Shaping a helical minibinder for a WXG100 protein

The target is a WXG100 family type VII secretion protein from Ilumatobacter sp. The site runs along its helices and takes in nearby loops, mixing greasy side chains with charged ones.

Target sequence: MANFTGMDIPAVRNLSKQLKGRADEIQTISQQLTSQLDSTPWKGPDRQQFHGEWNGRYRQALNTVVQGLEQASQTAQRNADEQEQASSR

Starting binder, 94 residues in two helices: SEEEEEEEEEEEEEEIAKLKKEIAKKFEKIEKKAEKIQDILKEIEKDPKAFPKFIFKLLEIVAVNLDEVKDFHKPAEKLIKKFIKRAEREEKKQ

Predicted structure:
């Protein structure tokens, strides 16, 4: 049973798992698009410009989301562990 | 005909520009949500007892952020297809 002040420990652990799963999904999308773009038979300044923007901005934005979700997952797991310890004592 | 090919190329370049702009807007939303997630994590690290206070807000932001990332995939695939088509045209001109 969850409540707003104490948090249901199993729900927090499920949140941790969900956050990690979402991070993995975003990372997979980023890797797939990068591979597709890298294999595109295209030359010239427009390719170099778009590749630079992709690798320098768009991938970095996705990496920031992945890192944030992974951090949130770890924080949720630690919080659940700490709550479990407090309850058992 | 050359006139039809030039018209088709102009339409293709307009679509590429629109897709680039759409992609940039979607990433701006993703970046904004990533910042909010980081802000929430910082508050929780300052005071871990604040986790129950912020958890539902965090869940909501993550759900919206994931939808934004999934919504990005379709225009990105369209743009890649446009780049392949552009590359084929450029090779024909050589």
């Amino acid at each position: 049973m969850a409540n707003f002040t104490g948090m249901d420990i199993p729900a927090v652990r499920n949140l941790s798992k969900q956050l990690k799963g979402r991070a993995d999904e975003i990372q997979t999308i980023s890797q797939q698009l990068t591979s597709q773009l890298d294999s595109t038979p295209w030359k010239g300044p427009d390719r170099q410009q778009f590749h630079g923007e992709w690798n320098g901005r768009y991938r970095q934005a996705l990496n920031t989301v992945v890192q944030g979700l992974e951090q949130a997952s770890q924080t949720a797991q630690r919080n659940a562990d700490e709550q479990e310890q407090a309850s058992s004592r | 005909s050359e006139e039809e090919e030039e018209e088709e190329e102009e339409e293709e370049e307009e679509e590429i520009a629109k897709l680039k702009k759409e992609i940039a807007k979607k990433f701006e939303k993703i970046e904004k949500k990533a910042e909010k997630i980081q802000d929430i994590l910082k508050e929780i690290e300052k005071d871990p007892k604040a986790f129950p206070k912020f958890i539902f807000k965090l869940l909501e932001i993550v759900a919206v952020n994931l939808d934004e990332v999934k919504d990005f995939h379709k225009p990105a695939e369209k743009l890649i297809k446009k780049f392949i088509k552009r590359a084929e045209r450029e090779e024909k001109k050589q």

Every structure and binding outcome here comes from a prediction model rather than an experiment. Each trial makes swaps in the baseline, the best binder so far.

What do His73Gln and Ile80Phe do to the complex? They greatly strengthen it in the prediction, and become the baseline. On the second helix, Ile80 touched only the target's Gln36, while Phe80 also reaches Leu33, Leu37, Thr40 and Phe50. Gln73 keeps the histidine's packing and adds a hydrogen bond to target Gln32. Either could be responsible.

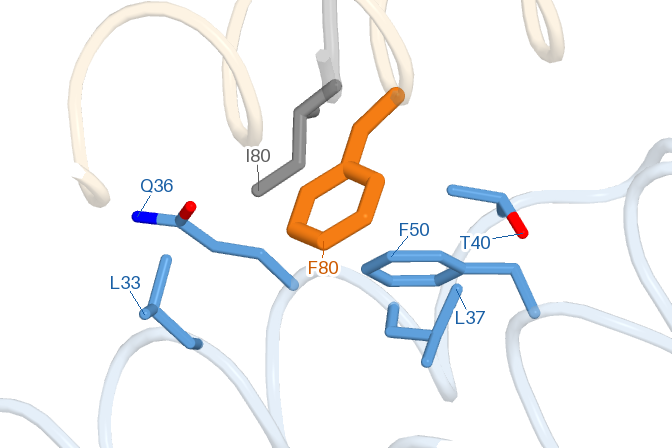
Ile80Phe beside target Leu33, Gln36, Leu37, Thr40 and Phe50, with the old side chain gray, the new one orange and the target blue. Here and below, any dashes link polar atoms that lie close in one sampled model; the text follows the consensus of the predictions, so the two can differ.

Do Phe27Leu, Gln38Ala and Leu58Ala bind more tightly or more loosely? Far more loosely, the model says. Leu27 still meets target Tyr58, but Ala38 gives up a hydrogen bond to the target's Thr64 backbone, and Ala58 loses leucine's faint contacts. Trimming three side chains probably leaves the interface underfilled.

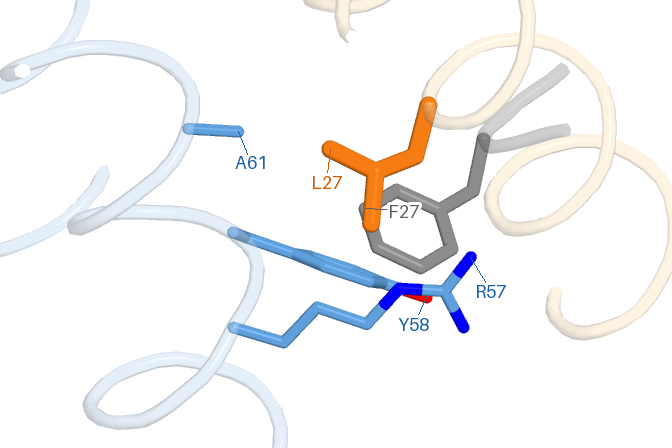
Phe27Leu near target Arg57, Tyr58 and Ala61.

Is binding preserved with Glu31Gln, Leu41Asp and Lys70Tyr? No, predicted binding falls sharply. Tyr70 settles against target Ile29, but neutral Gln31 drops the salt bridge to target Arg57. Leu41 covered target Gly68, an awkward place for a charge, and Asp41 meets Gln71 instead.

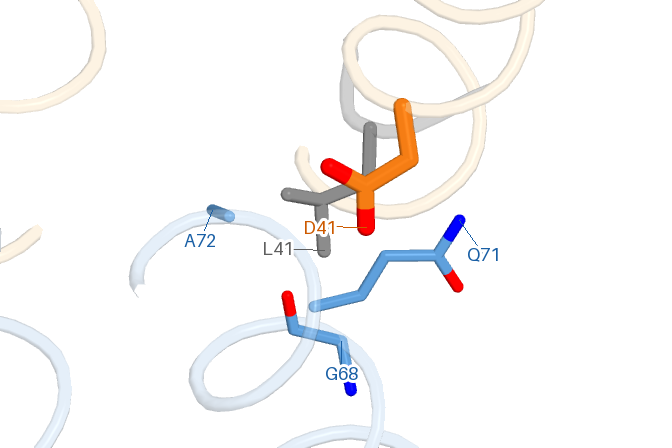
Leu41Asp near target Gly68, Gln71 and Ala72, with the old binder laid onto the new pose.

Is binding preserved, improved or reduced after Ile23Trp and Phe51Tyr? Heavily reduced, by prediction. Trp23 extends from target Phe50 to Trp54 and Tyr58, and Tyr51 gains hydrogen bonds to the target backbone at Ala72 and Ala76. Those gains don't explain the result, though binder residues 80 and 83 both leave target Thr40.

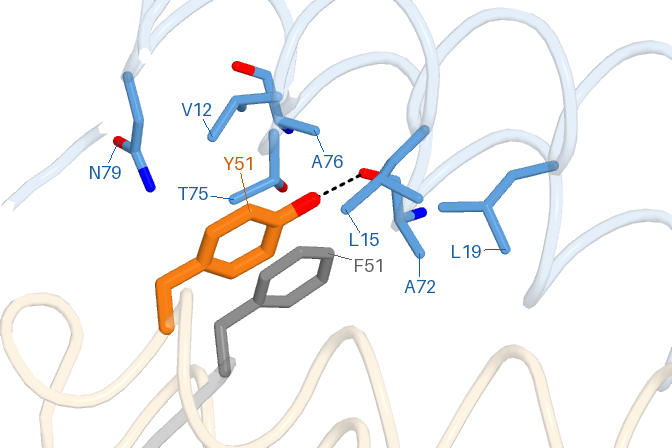
Phe51Tyr among target Leu15, Ala72, Thr75, Ala76 and Asn79.

Do Leu66Val and Phe80Val help, or are they a liability? They are a predicted liability. Val66 keeps target Ile26 and trades Glu25 for Arg22. Val80 touches target Trp42 and Phe50 but abandons Leu33, Gln36 and Leu37, perhaps because it is too short.

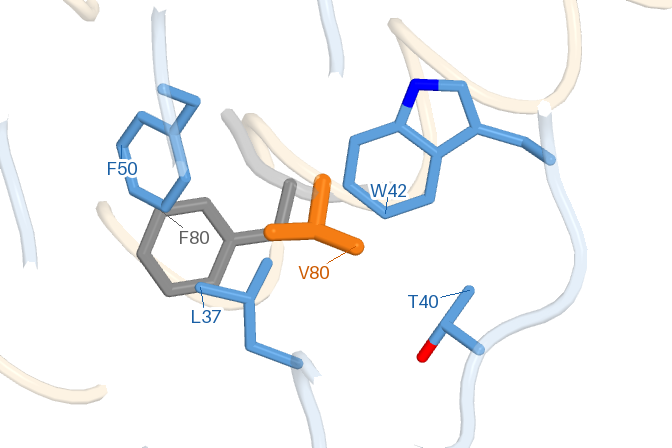
Phe80Val near target Leu37, Thr40, Trp42 and Phe50, with the old binder laid onto the new pose.

Do Lys49Tyr and Phe80Leu cost anything? Yes, modelled binding weakens. Tyr49, in the binder's loop, makes firmer contact with target Thr5. Leu80 holds target Gln36 and Leu37 but misses Leu33, Thr40 and Phe50, a possible cost that cannot be separated from the loop swap.

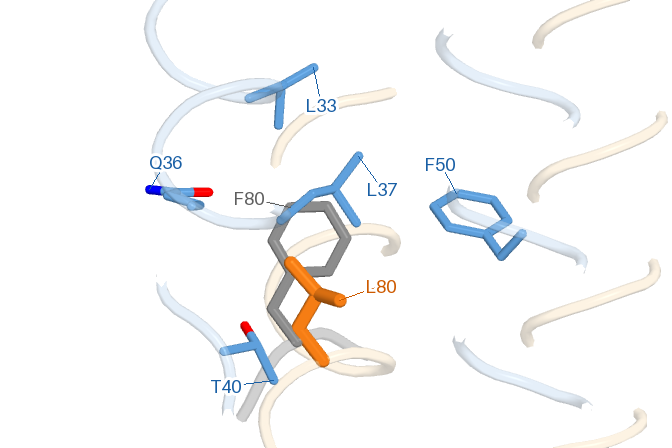
Phe80Leu beside target Leu33, Gln36, Leu37, Thr40 and Phe50.

What do Glu31Lys and Gln38Leu do to the complex? They weaken it in the model. Lys31 cannot pair with the target's positive Arg57, although binder Glu28 steps in. Leu38 has no amide to bond with the target's Thr64 backbone and only grazes that residue.

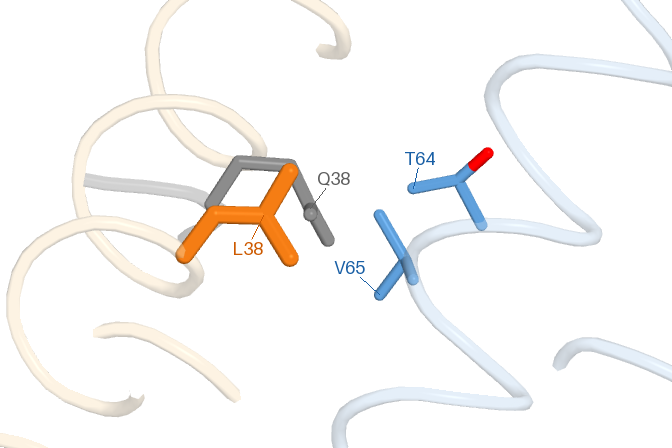
Gln38Leu next to target Thr64 and Val65.

Do Gln38His and Leu66Tyr tighten or loosen binding? They are predicted to loosen it. Tyr66 retains leucine's partners, adds target Arg22 and hydrogen-bonds to Glu25. His38, however, leaves target Thr64 and just brushes Gln71. That hydrogen bond has now vanished in three weaker variants, which suggests it matters.

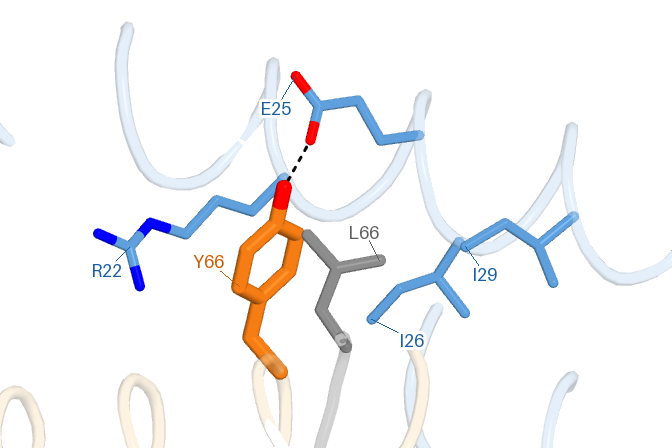
Leu66Tyr among target Arg22, Glu25, Ile26 and Ile29.

Does binding survive Leu41Thr, Val69Pro and Phe83Tyr? It fares far worse in the prediction. The original residues lay against target Gly68, Ile29 and the Trp42 region, respectively, but the variant cannot be placed reliably, so its contacts are unknown. Proline, which disrupts helices, is a natural suspect in the middle of the second one.

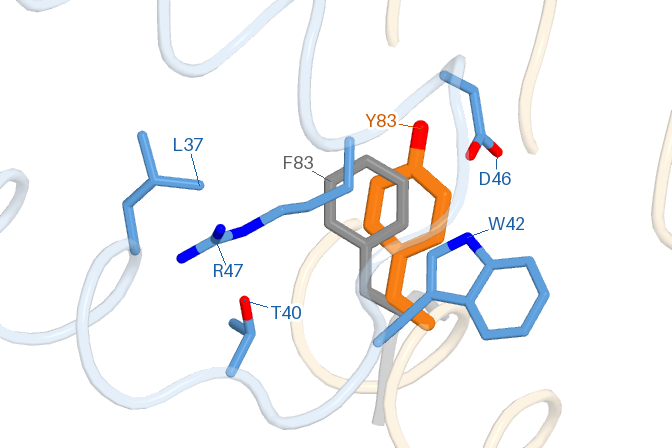
Phe83Tyr near target Leu37, Thr40, Trp42, Asp46 and Arg47, with the variant laid onto the earlier design's pose.

Is binding preserved, improved or reduced with Ile37Gln, Ile55Leu and Glu90Tyr? Improved, by prediction, and all three join the baseline. Where Ile37 simply rested on target Val65, Gln37 hydrogen-bonds to its backbone and reaches Gly68 and Leu69. Leu55 keeps target Leu15 and exchanges Leu19 for Met7. Tyr90 offers target Trp42 an aromatic ring, plausibly a better partner than glutamate.

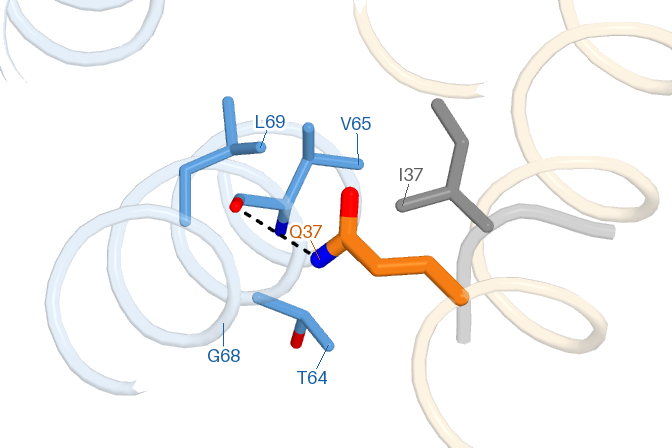
Ile37Gln beside target Thr64, Val65, Gly68 and Leu69.

Are Phe56Ile and Asn65Leu a help or a liability? They help predicted binding, and both carry forward. Ile56 meets target Met7 as the phenylalanine did. The binder's polar Asn65 hardly reached the target's Val65, whereas Leu65 packs against it, a greasy match that may explain the gain.

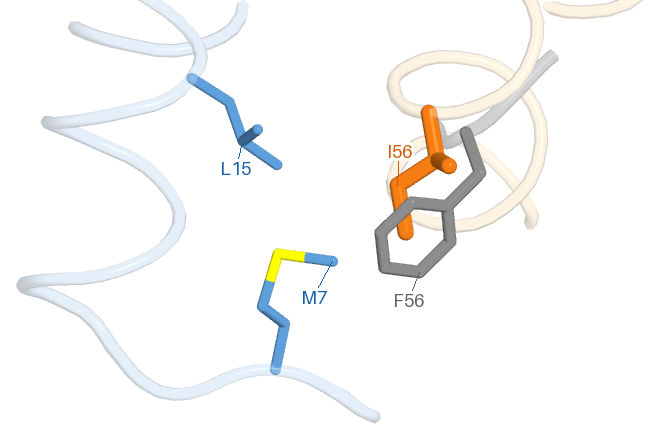
Phe56Ile near target Met7 and Leu15.

Do Lys20Arg and Arg86Ile cost anything? No, computed binding holds about level, and the baseline stays. Arg20 forms salt bridges with target Asp46 and Glu53 but loses lysine's packing on Phe50. Ile86 keeps target Trp42 and surrenders its own bridge to Asp46. The changes may offset each other.

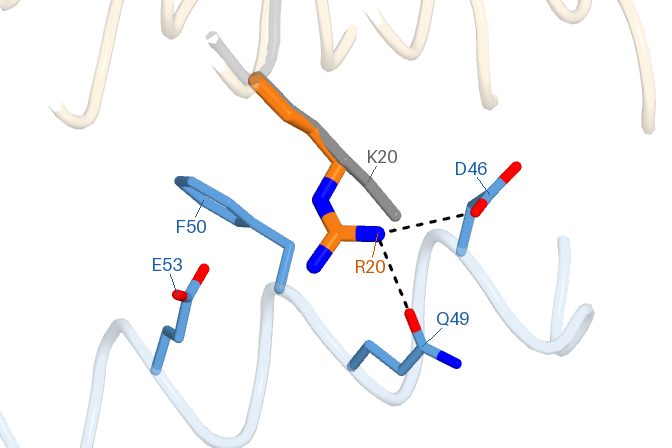
Lys20Arg among target Asp46, Gln49, Phe50 and Glu53.

What do Phe80Ile and Ala87Leu do to the complex? Nothing notable in the model, so neither is kept. Ile80 loses target Leu33 and Phe50, while Leu87 puts more bulk against alanine's partners, Pro41 and Trp42. Either the leucine compensates, or the ring at 80 matters less than earlier trials suggest.

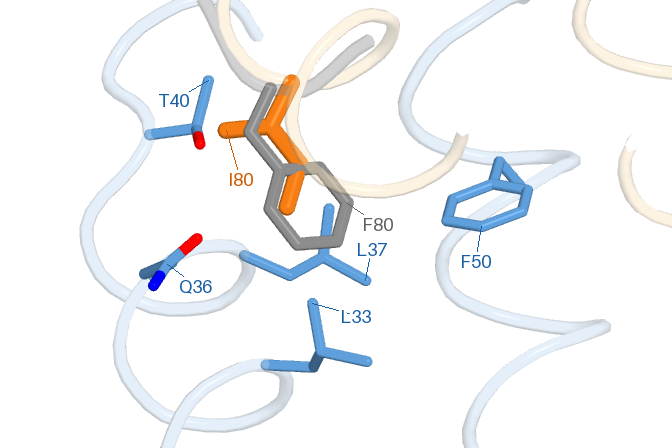
Phe80Ile beside target Leu33, Gln36, Leu37, Thr40 and Phe50.

Do Phe51Leu and Leu59Glu bind more tightly or more loosely? More tightly, the model predicts, and they enter the baseline. Leu51 keeps target Thr75 and shifts from Ala76 to Asn79. Glu59 preserves leucine's packing on target Leu15, Gln18 and Leu19 while its charged tip pairs with Arg22. Binder Lys70 also gains a salt bridge to target Glu25.

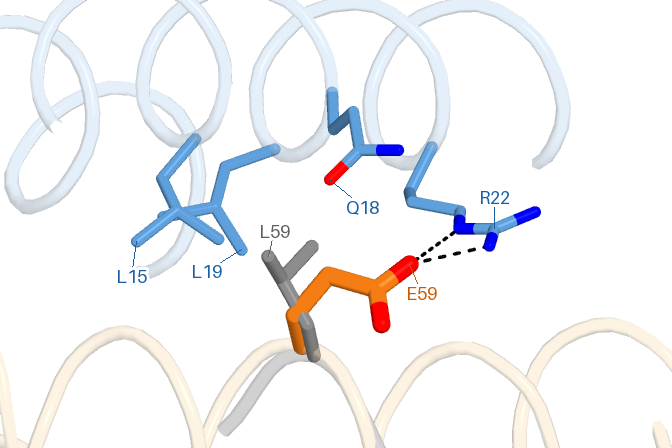
Leu59Glu beside target Leu15, Gln18, Leu19 and Arg22.

Is binding preserved with Ala24Glu and Glu35Lys? Yes, it is essentially unchanged in the prediction, as is the baseline. Glu24 reaches target Arg57, which alanine only skimmed, but also sits near the target's negative Glu53, so attraction and repulsion may cancel. Position 35 makes no lasting contact either way.

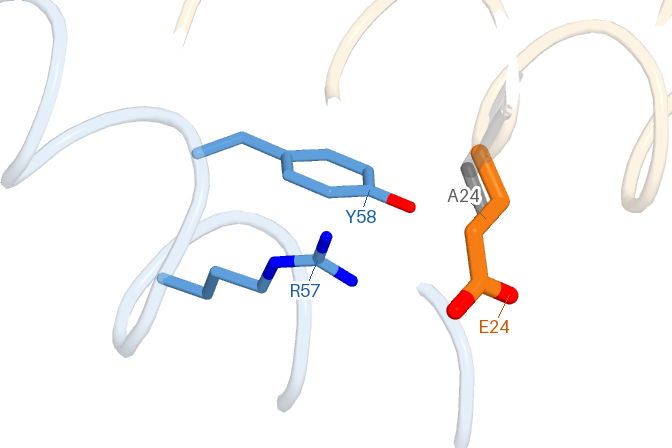
Ala24Glu near target Arg57 and Tyr58.

Is binding preserved, improved or reduced after Glu31Lys and Leu79Ala? Reduced, in the model. Lys31 replaces a salt bridge with a like charge beside target Arg57, though binder Glu28 again steps in. Ala79 is too short to reach target Phe50 as leucine did. Both plausibly contribute.

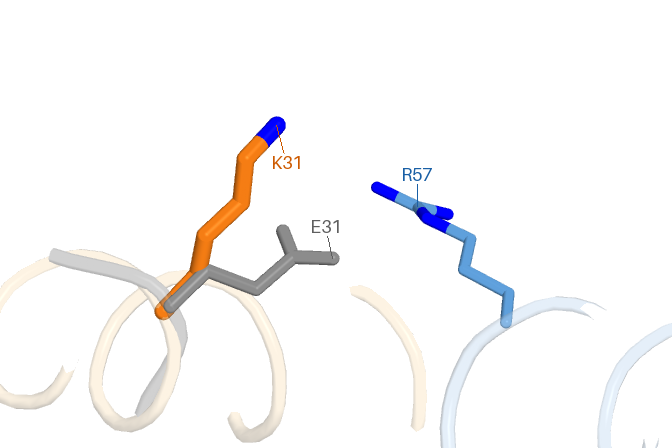
Glu31Lys beside target Arg57.

The best design overall is the baseline that emerged with Phe51Leu and Leu59Glu. It also carries Ile37Gln, Ile55Leu, Phe56Ile, Asn65Leu, His73Gln, Ile80Phe and Glu90Tyr, and is predicted to bind far better than the start, with a confidently modelled interface.

Its sequence: SEEEEEEEEEEEEEEIAKLKKEIAKKFEKIEKKAEKQQDILKEIEKDPKALPKFLIKLEEIVAVLLDEVKDFQKPAEKLFKKFIKRAERYEKKQ

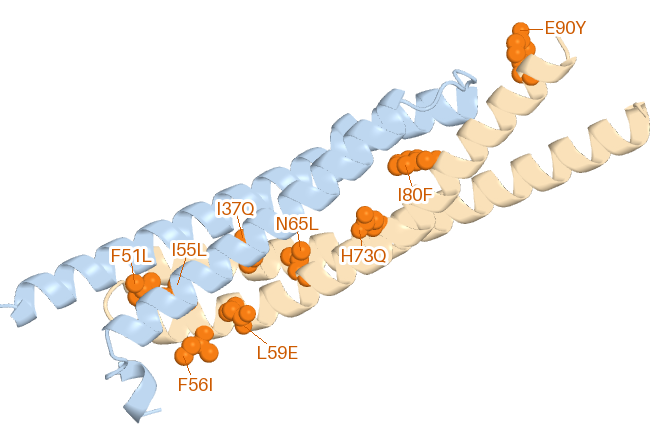
The whole final complex, target pale blue and binder pale orange, with side chains that differ from the start as orange spheres.

So what does this target want? Swaps always came in groups, so single positions remain inferences, but the predictions favor a long hydrophobic face. Binder Ile23, Phe27, Phe72 and Leu79 cover the target's aromatic Phe50, Trp54 and Tyr58. Phe80, Phe83 and Tyr90 span target Leu33 to Trp42, although isoleucine at 80 is tolerated alongside Leu87. Leucines suit binder positions 41, 51, 55, 65 and 66.

The predictions also favor well-placed polar partners: binder Glu31 for target Arg57, Glu59 for Arg22, and glutamines at 37, 38 and 73 for the target's Val65 backbone, Thr64 backbone and Gln32. They argue against removing the acid at 31, replacing Gln38, making 41 polar, cutting contact residues down to alanine or putting proline mid-helix. Extra bulk is no guarantee either, since the variants with Trp23 and Tyr51, or with Tyr66, add contacts yet are predicted to bind less well.